# Reshaping a minibinder against a NIPSNAP domain protein

The target, a NIPSNAP domain-containing protein from an Actinomycetes bacterium: MARAFEISIWKPHAGKRTECLNRMKEWREVSLKAGVSSYEILAGSAGKDVNNIVIIQGFKGLADNGAVNETFFSNPDVVALWQKWQHDVIADLVSHDLYEEEA

The starting design, a 70-residue minibinder: PLPAAAQALAPLGPGGAERFERALAELGLEDDEEEQERALDLMTEHMAEAAERGEPFSMRRVVEDFRRLS

The site combined aromatic residues on the target's helices (W27, F72, F73, W82), strand residues (E6, W10, L93, H96 to L98) and a loop bearing Q86, H87 and V89. Every structure and change in binding described here was computed, and none was measured. Each trial mutated the best design so far, called the reference.

## The polar loop and the strands

In trial 1, under D41F and F57Y, predicted affinity fell sharply. Binder D41, on helix 3, had hydrogen-bonded to target Q86 and H87, while F57, in a loop, had rested on target F73. Neither replacement could be placed reliably. Phenylalanine cannot make the aspartate's bonds, though the tyrosine may share the blame.

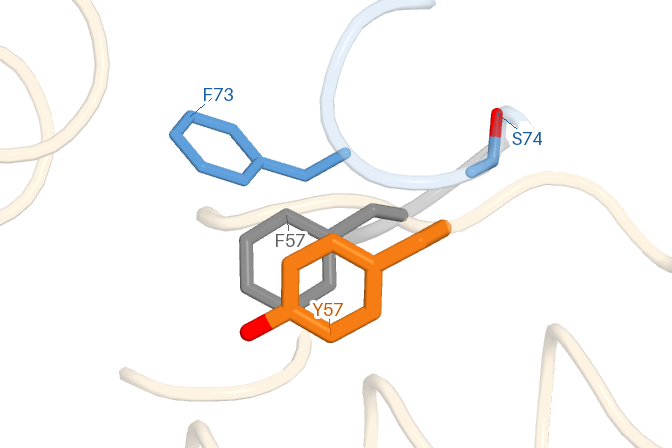
F57Y near target F73 and S74, with the old side chain gray, the new one orange and target residues blue. In every panel, a dashed line is a polar contact in that particular model; only those that persist from model to model count as bonds in the text.

Trial 2, P14L, ranked far above the reference in predicted binding and replaced it. The proline, on binder helix 2, had lain against target E6 and H96. Leucine packed along H96, D97 and L98 and made a backbone hydrogen bond to E6. Proline lacks a backbone NH, so the gain plausibly came from freeing that donor as well as from longer reach.

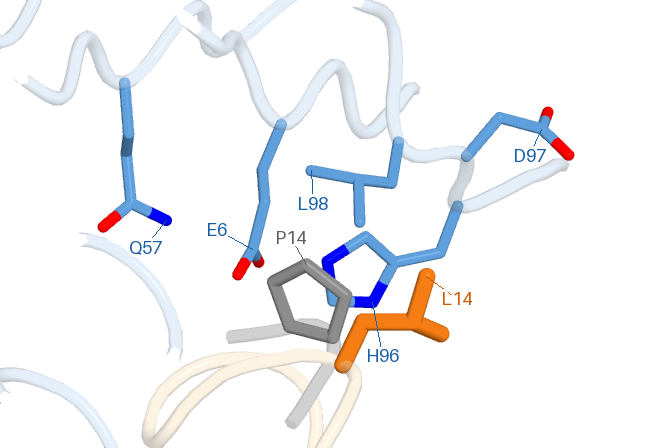
P14L with target E6, H96, D97 and L98.

## Around the aromatic residues

When trial 3 introduced L12M, the computed verdict was weaker binding. Both side chains, on binder helix 1, touched target W27, F72, F73 and W82. Elsewhere, binder Q7 and E55 gained hydrogen bonds and M43 left target F73. These shifts offered no clear explanation.

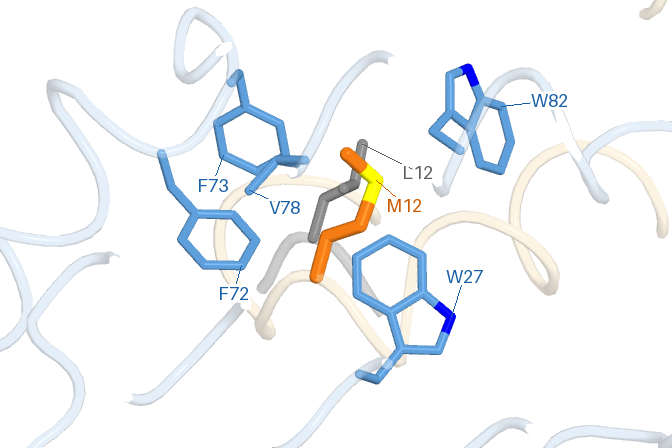
L12M among target W27, F72, F73, V78 and W82.

After E55A and F57L in trial 4, the modelled interface was less stable. In the binder's loop, A55 made a backbone hydrogen bond to target S74, which E55 had only grazed. L57 still met target F73, but binder M43 no longer did. Leucine may have been a poorer partner for that ring than phenylalanine, although the mutations were not separated.

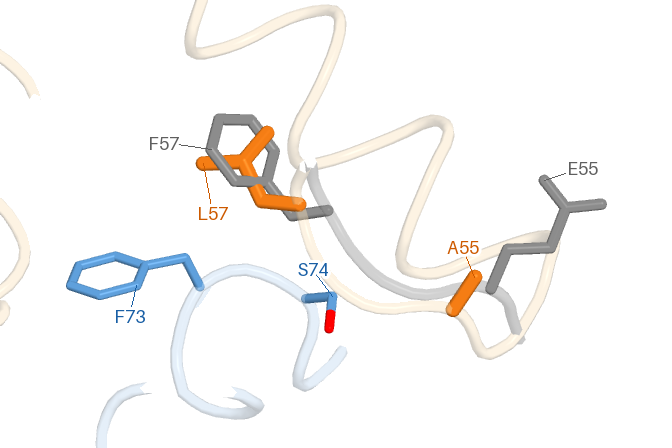
E55A and F57L beside target F73 and S74.

The predicted outcome of trial 5, L40W with A51V, was a large loss of binding. Both helix 3 positions kept their partners: target W82 for position 40, and S74, P76 and V79 for position 51. However, binder D41 lost its bond to target Q86, and M43 lost F73. Extra bulk may have nudged the helix out of place.

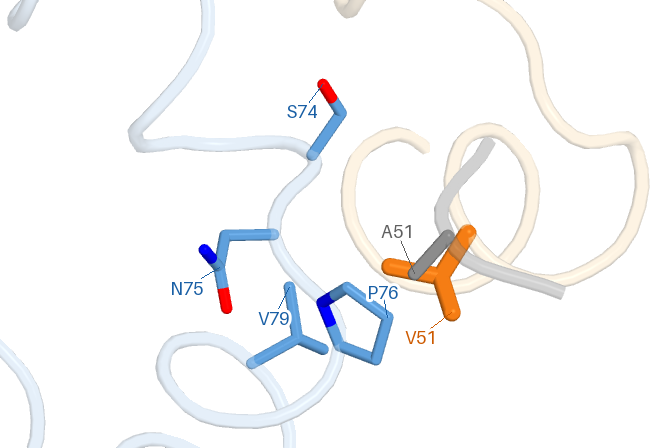
A51V with target S74, N75, P76 and V79.

## Along helix 1 and into helix 2

In the A8Q, P11I variant of trial 6, predicted recognition of the target was better, making this the reference. Binder A8 had just brushed target W82, whereas glutamine packed against W82 and V89. Isoleucine kept the proline's contacts with target W10 and W27 and added M24 and W82. Fuller coverage of this hydrophobic surface probably outweighed binder L14 slipping off target D97 and L98.

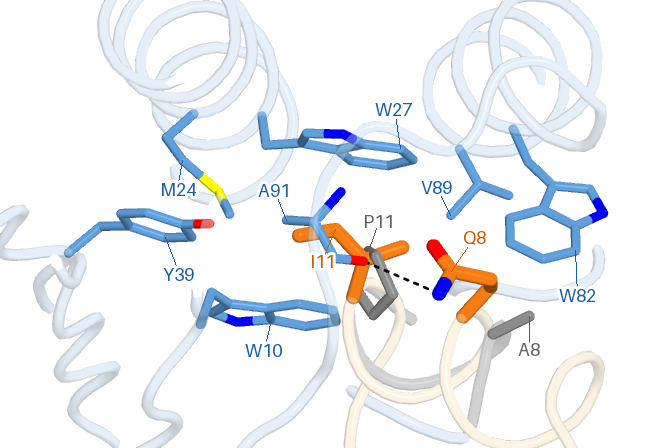
A8Q and P11I with target W10, M24, W27, W82 and V89.

Under A10S, L12M and G16S in trial 7, predicted affinity rose, and all three were carried forward. Serine 10 kept alanine's packing on target W10, L93 and H96 while adding a hydrogen bond to H96. M12 reached target F72 and V78 in addition to leucine's W27, F73 and W82. On helix 2, S16 settled against target F73, which glycine had scarcely reached. L12M alone had fared worse in trial 3, so either its new neighbors suited it or the serines made up for it.

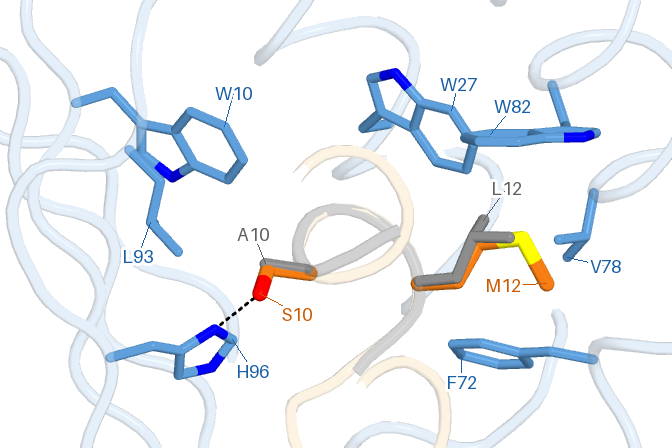
A10S and L12M with target W10, W27, F72, V78, W82, L93 and H96.

Trial 8, M12W with S16Y, fell far below the reference in predicted binding. Y16 extended beyond target F73 to N69 and F72, hydrogen-bonding to N69 and the backbone of V68. But W12 lost methionine's contacts with target F73 and W82, and binder I11 also left W82. The large rings seem to have disrupted packing that new polar bonds could not replace.

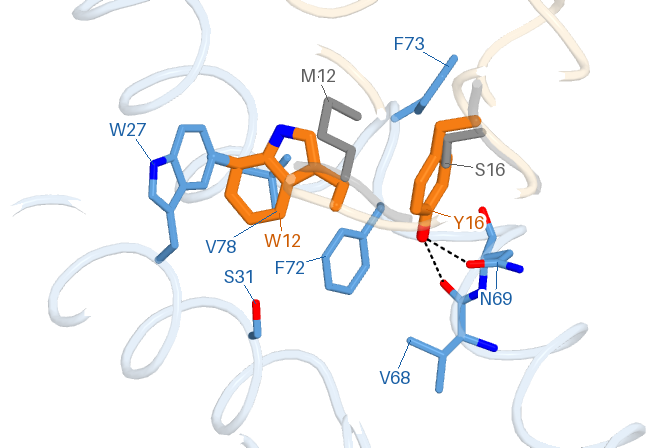
M12W and S16Y with target W27, V68, N69, F72, F73 and V78.

When trial 9 introduced S10N and R19K, the computed verdict was little change, and the reference stayed. Asparagine preserved serine's packing and its hydrogen bond to target H96. Lysine, on helix 2, kept arginine's salt bridge to target E70 and also touched F73. Each evidently supplied similar chemistry.

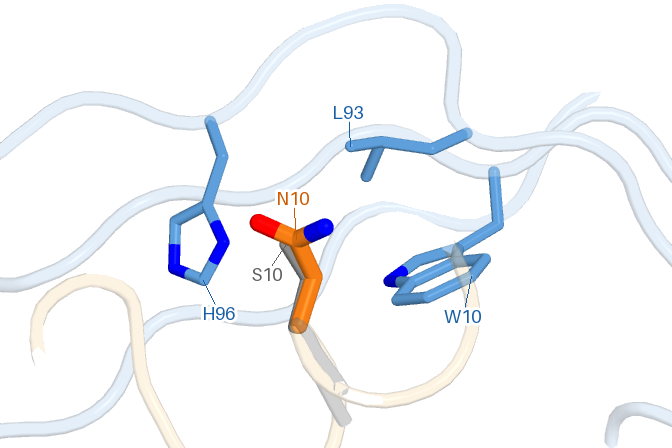
S10N with target W10, L93 and H96.

## Helix 3 and the surrounding contacts

After D41A and A51G in trial 10, the modelled interface was much less stable. Alanine lost the aspartate's bonds to target Q86 and H87, and binder T44 lost its own bond to Q86. Glycine only skimmed target S74 and P76 and left V79. Helix 3 thus loosened at two points, and glycine may also have weakened the helix itself.

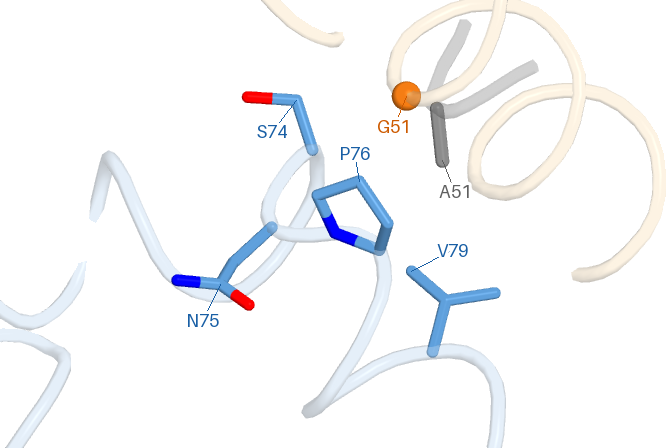
A51G with target S74, N75, P76 and V79.

The predicted outcome of trial 11, L14I, was no real change in binding, so leucine remained. Isoleucine kept the backbone bond to target E6 and the packing on H96 and D97, adding contact with E6 and L98. Binder S10, meanwhile, lost target H96. The result fitted the idea that a free backbone NH mattered more here than side-chain branching.

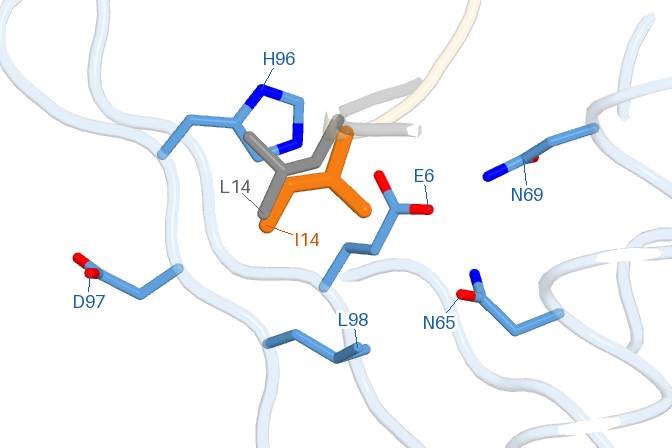
L14I with target E6, H96, D97 and L98.

In the I11V, T44L variant of trial 12, predicted recognition was poorer. The shorter valine no longer reached target M24. On helix 3, leucine still touched target W82 but lacked the hydroxyl that had presumably made threonine's bonds to W82 and Q86. Binder D41 also lost its bond to target H87. Either mutation could have been responsible.

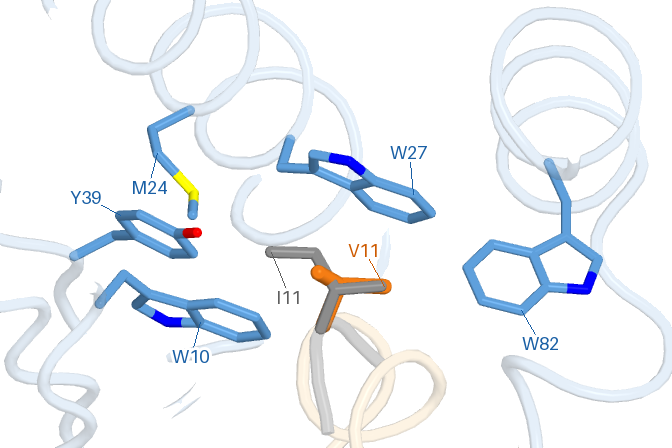
I11V with target W10, M24, W27 and W82.

Under L40V, F57E and M59L in trial 13, predicted affinity dropped steeply. Valine loosened leucine's hold on target W82, and L59, on helix 4, lost methionine's contact with target F73. E57 stayed against F73, but put a charge where an aromatic ring had been. Binder M12 also left F73, M47 left W82, and R19 lost its salt bridge. Stripping hydrophobic cover from both target rings was the likely cost.

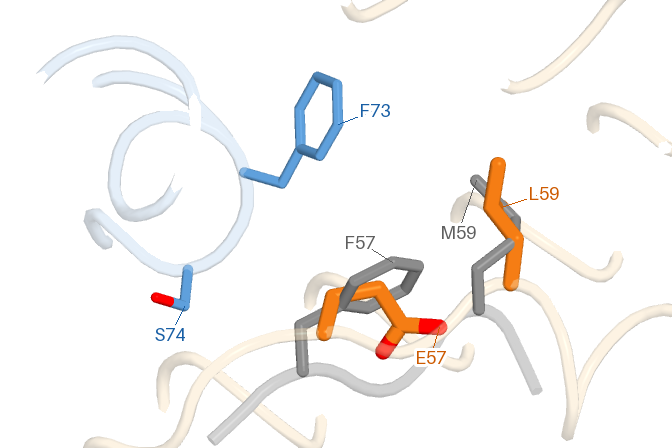
F57E and M59L near target F73 and S74.

## Helix 1 between target W10 and V89

Trial 14, combining Q8A, I11F and M12L, ranked below the reference in predicted binding. A8 gave up target V89, and F11 gave up W82, while L12 kept all of methionine's partners. Binder S10 also came away from target H96. The losses at positions 8 and 10 were plausible causes, but none was isolated.

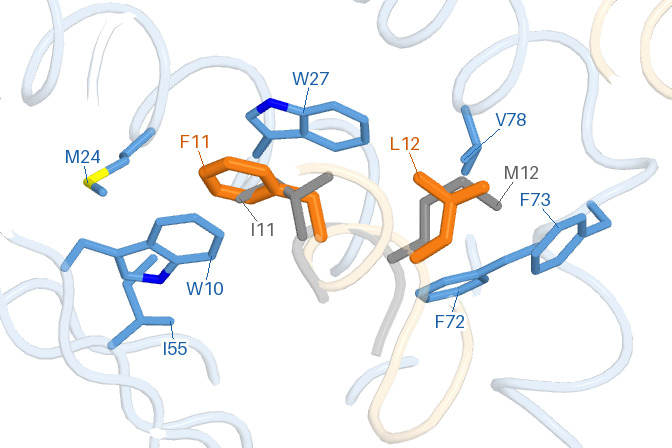
I11F and M12L with target W10, M24, W27, F72, F73 and V78.

When trial 15 introduced Q8R, R19L and M43A, the computed verdict was about equal binding, and the reference stood. R8 packed on target W82 and V89 as glutamine had, adding a hydrogen bond to the backbone of Q86. L19 traded the salt bridge with target E70 for contact with F73, and A43 dropped methionine's marginal contacts with F73 and W82. The bridge looked dispensable, unless the new contacts offset its loss.

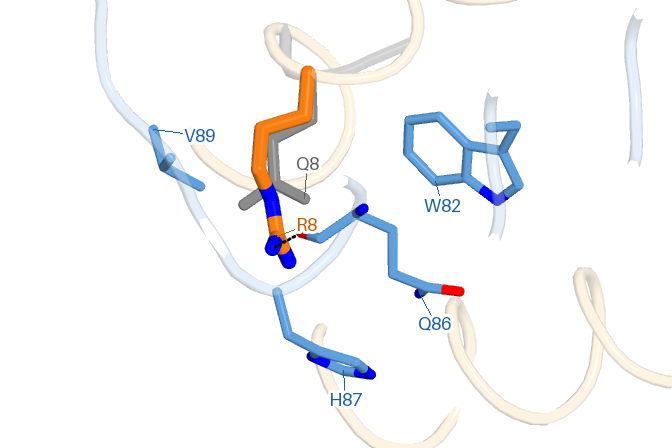
Q8R with target W82, Q86, H87 and V89.

After I11W in trial 16, the modelled interface was about as stable as before, and isoleucine stayed. Tryptophan touched target W10, M24 and W27 but lost W82, while binder M12 and S16 gained hydrogen bonds to target N69. The pocket apparently accepted a large ring without a net benefit.

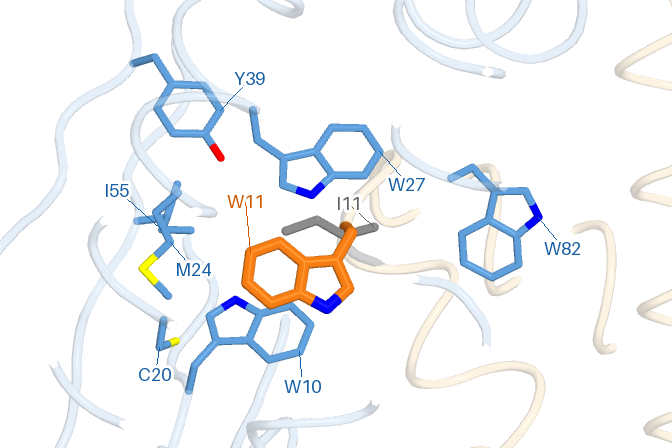
I11W with target W10, M24, W27 and W82.

## What this target wants from a binder

The best design came from trial 7 and carried A8Q, A10S, P11I, L12M, P14L and G16S. It had a confidently modelled interface and was predicted to bind far better than the start.

Its sequence: PLPAAAQQLSIMGLGSAERFERALAELGLEDDEEEQERALDLMTEHMAEAAERGEPFSMRRVVEDFRRLS

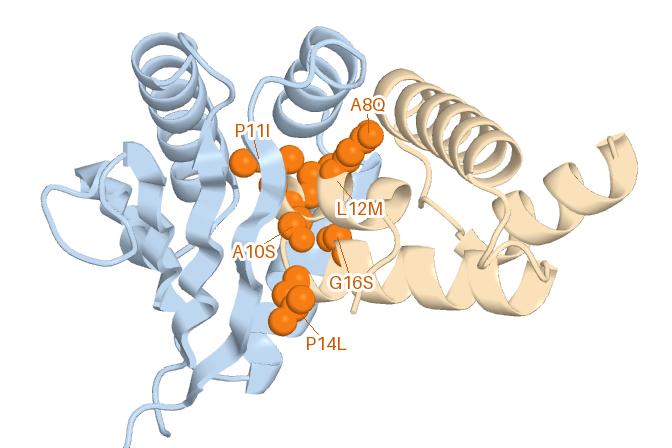
The final complex, with the target pale blue, the binder pale orange and side chains that differ from the start as orange spheres.

The predictions most clearly favored replacing proline at binder position 14 with leucine or isoleucine, allowing a backbone bond to target E6. On helix 1, they favored a long side chain at 8 (glutamine or arginine) reaching target V89, a small polar one at 10 (serine or asparagine) facing H96, and isoleucine or tryptophan at 11 reaching M24. Position 12 suited methionine or leucine among the target's aromatic rings, with the preference depending on context. Position 19 was permissive.

Evidence elsewhere came from combined mutations. It favored keeping binder D41 and T44 as polar partners for target Q86, H87 and W82, with L40, F57 and M59 covering target W82 and F73, and alanine at 51. Changes to avoid included removing those polar groups, thinning that hydrophobic cover, putting charge at 57, and adding bulk at 12 and 16 together or at 40 and 51 together.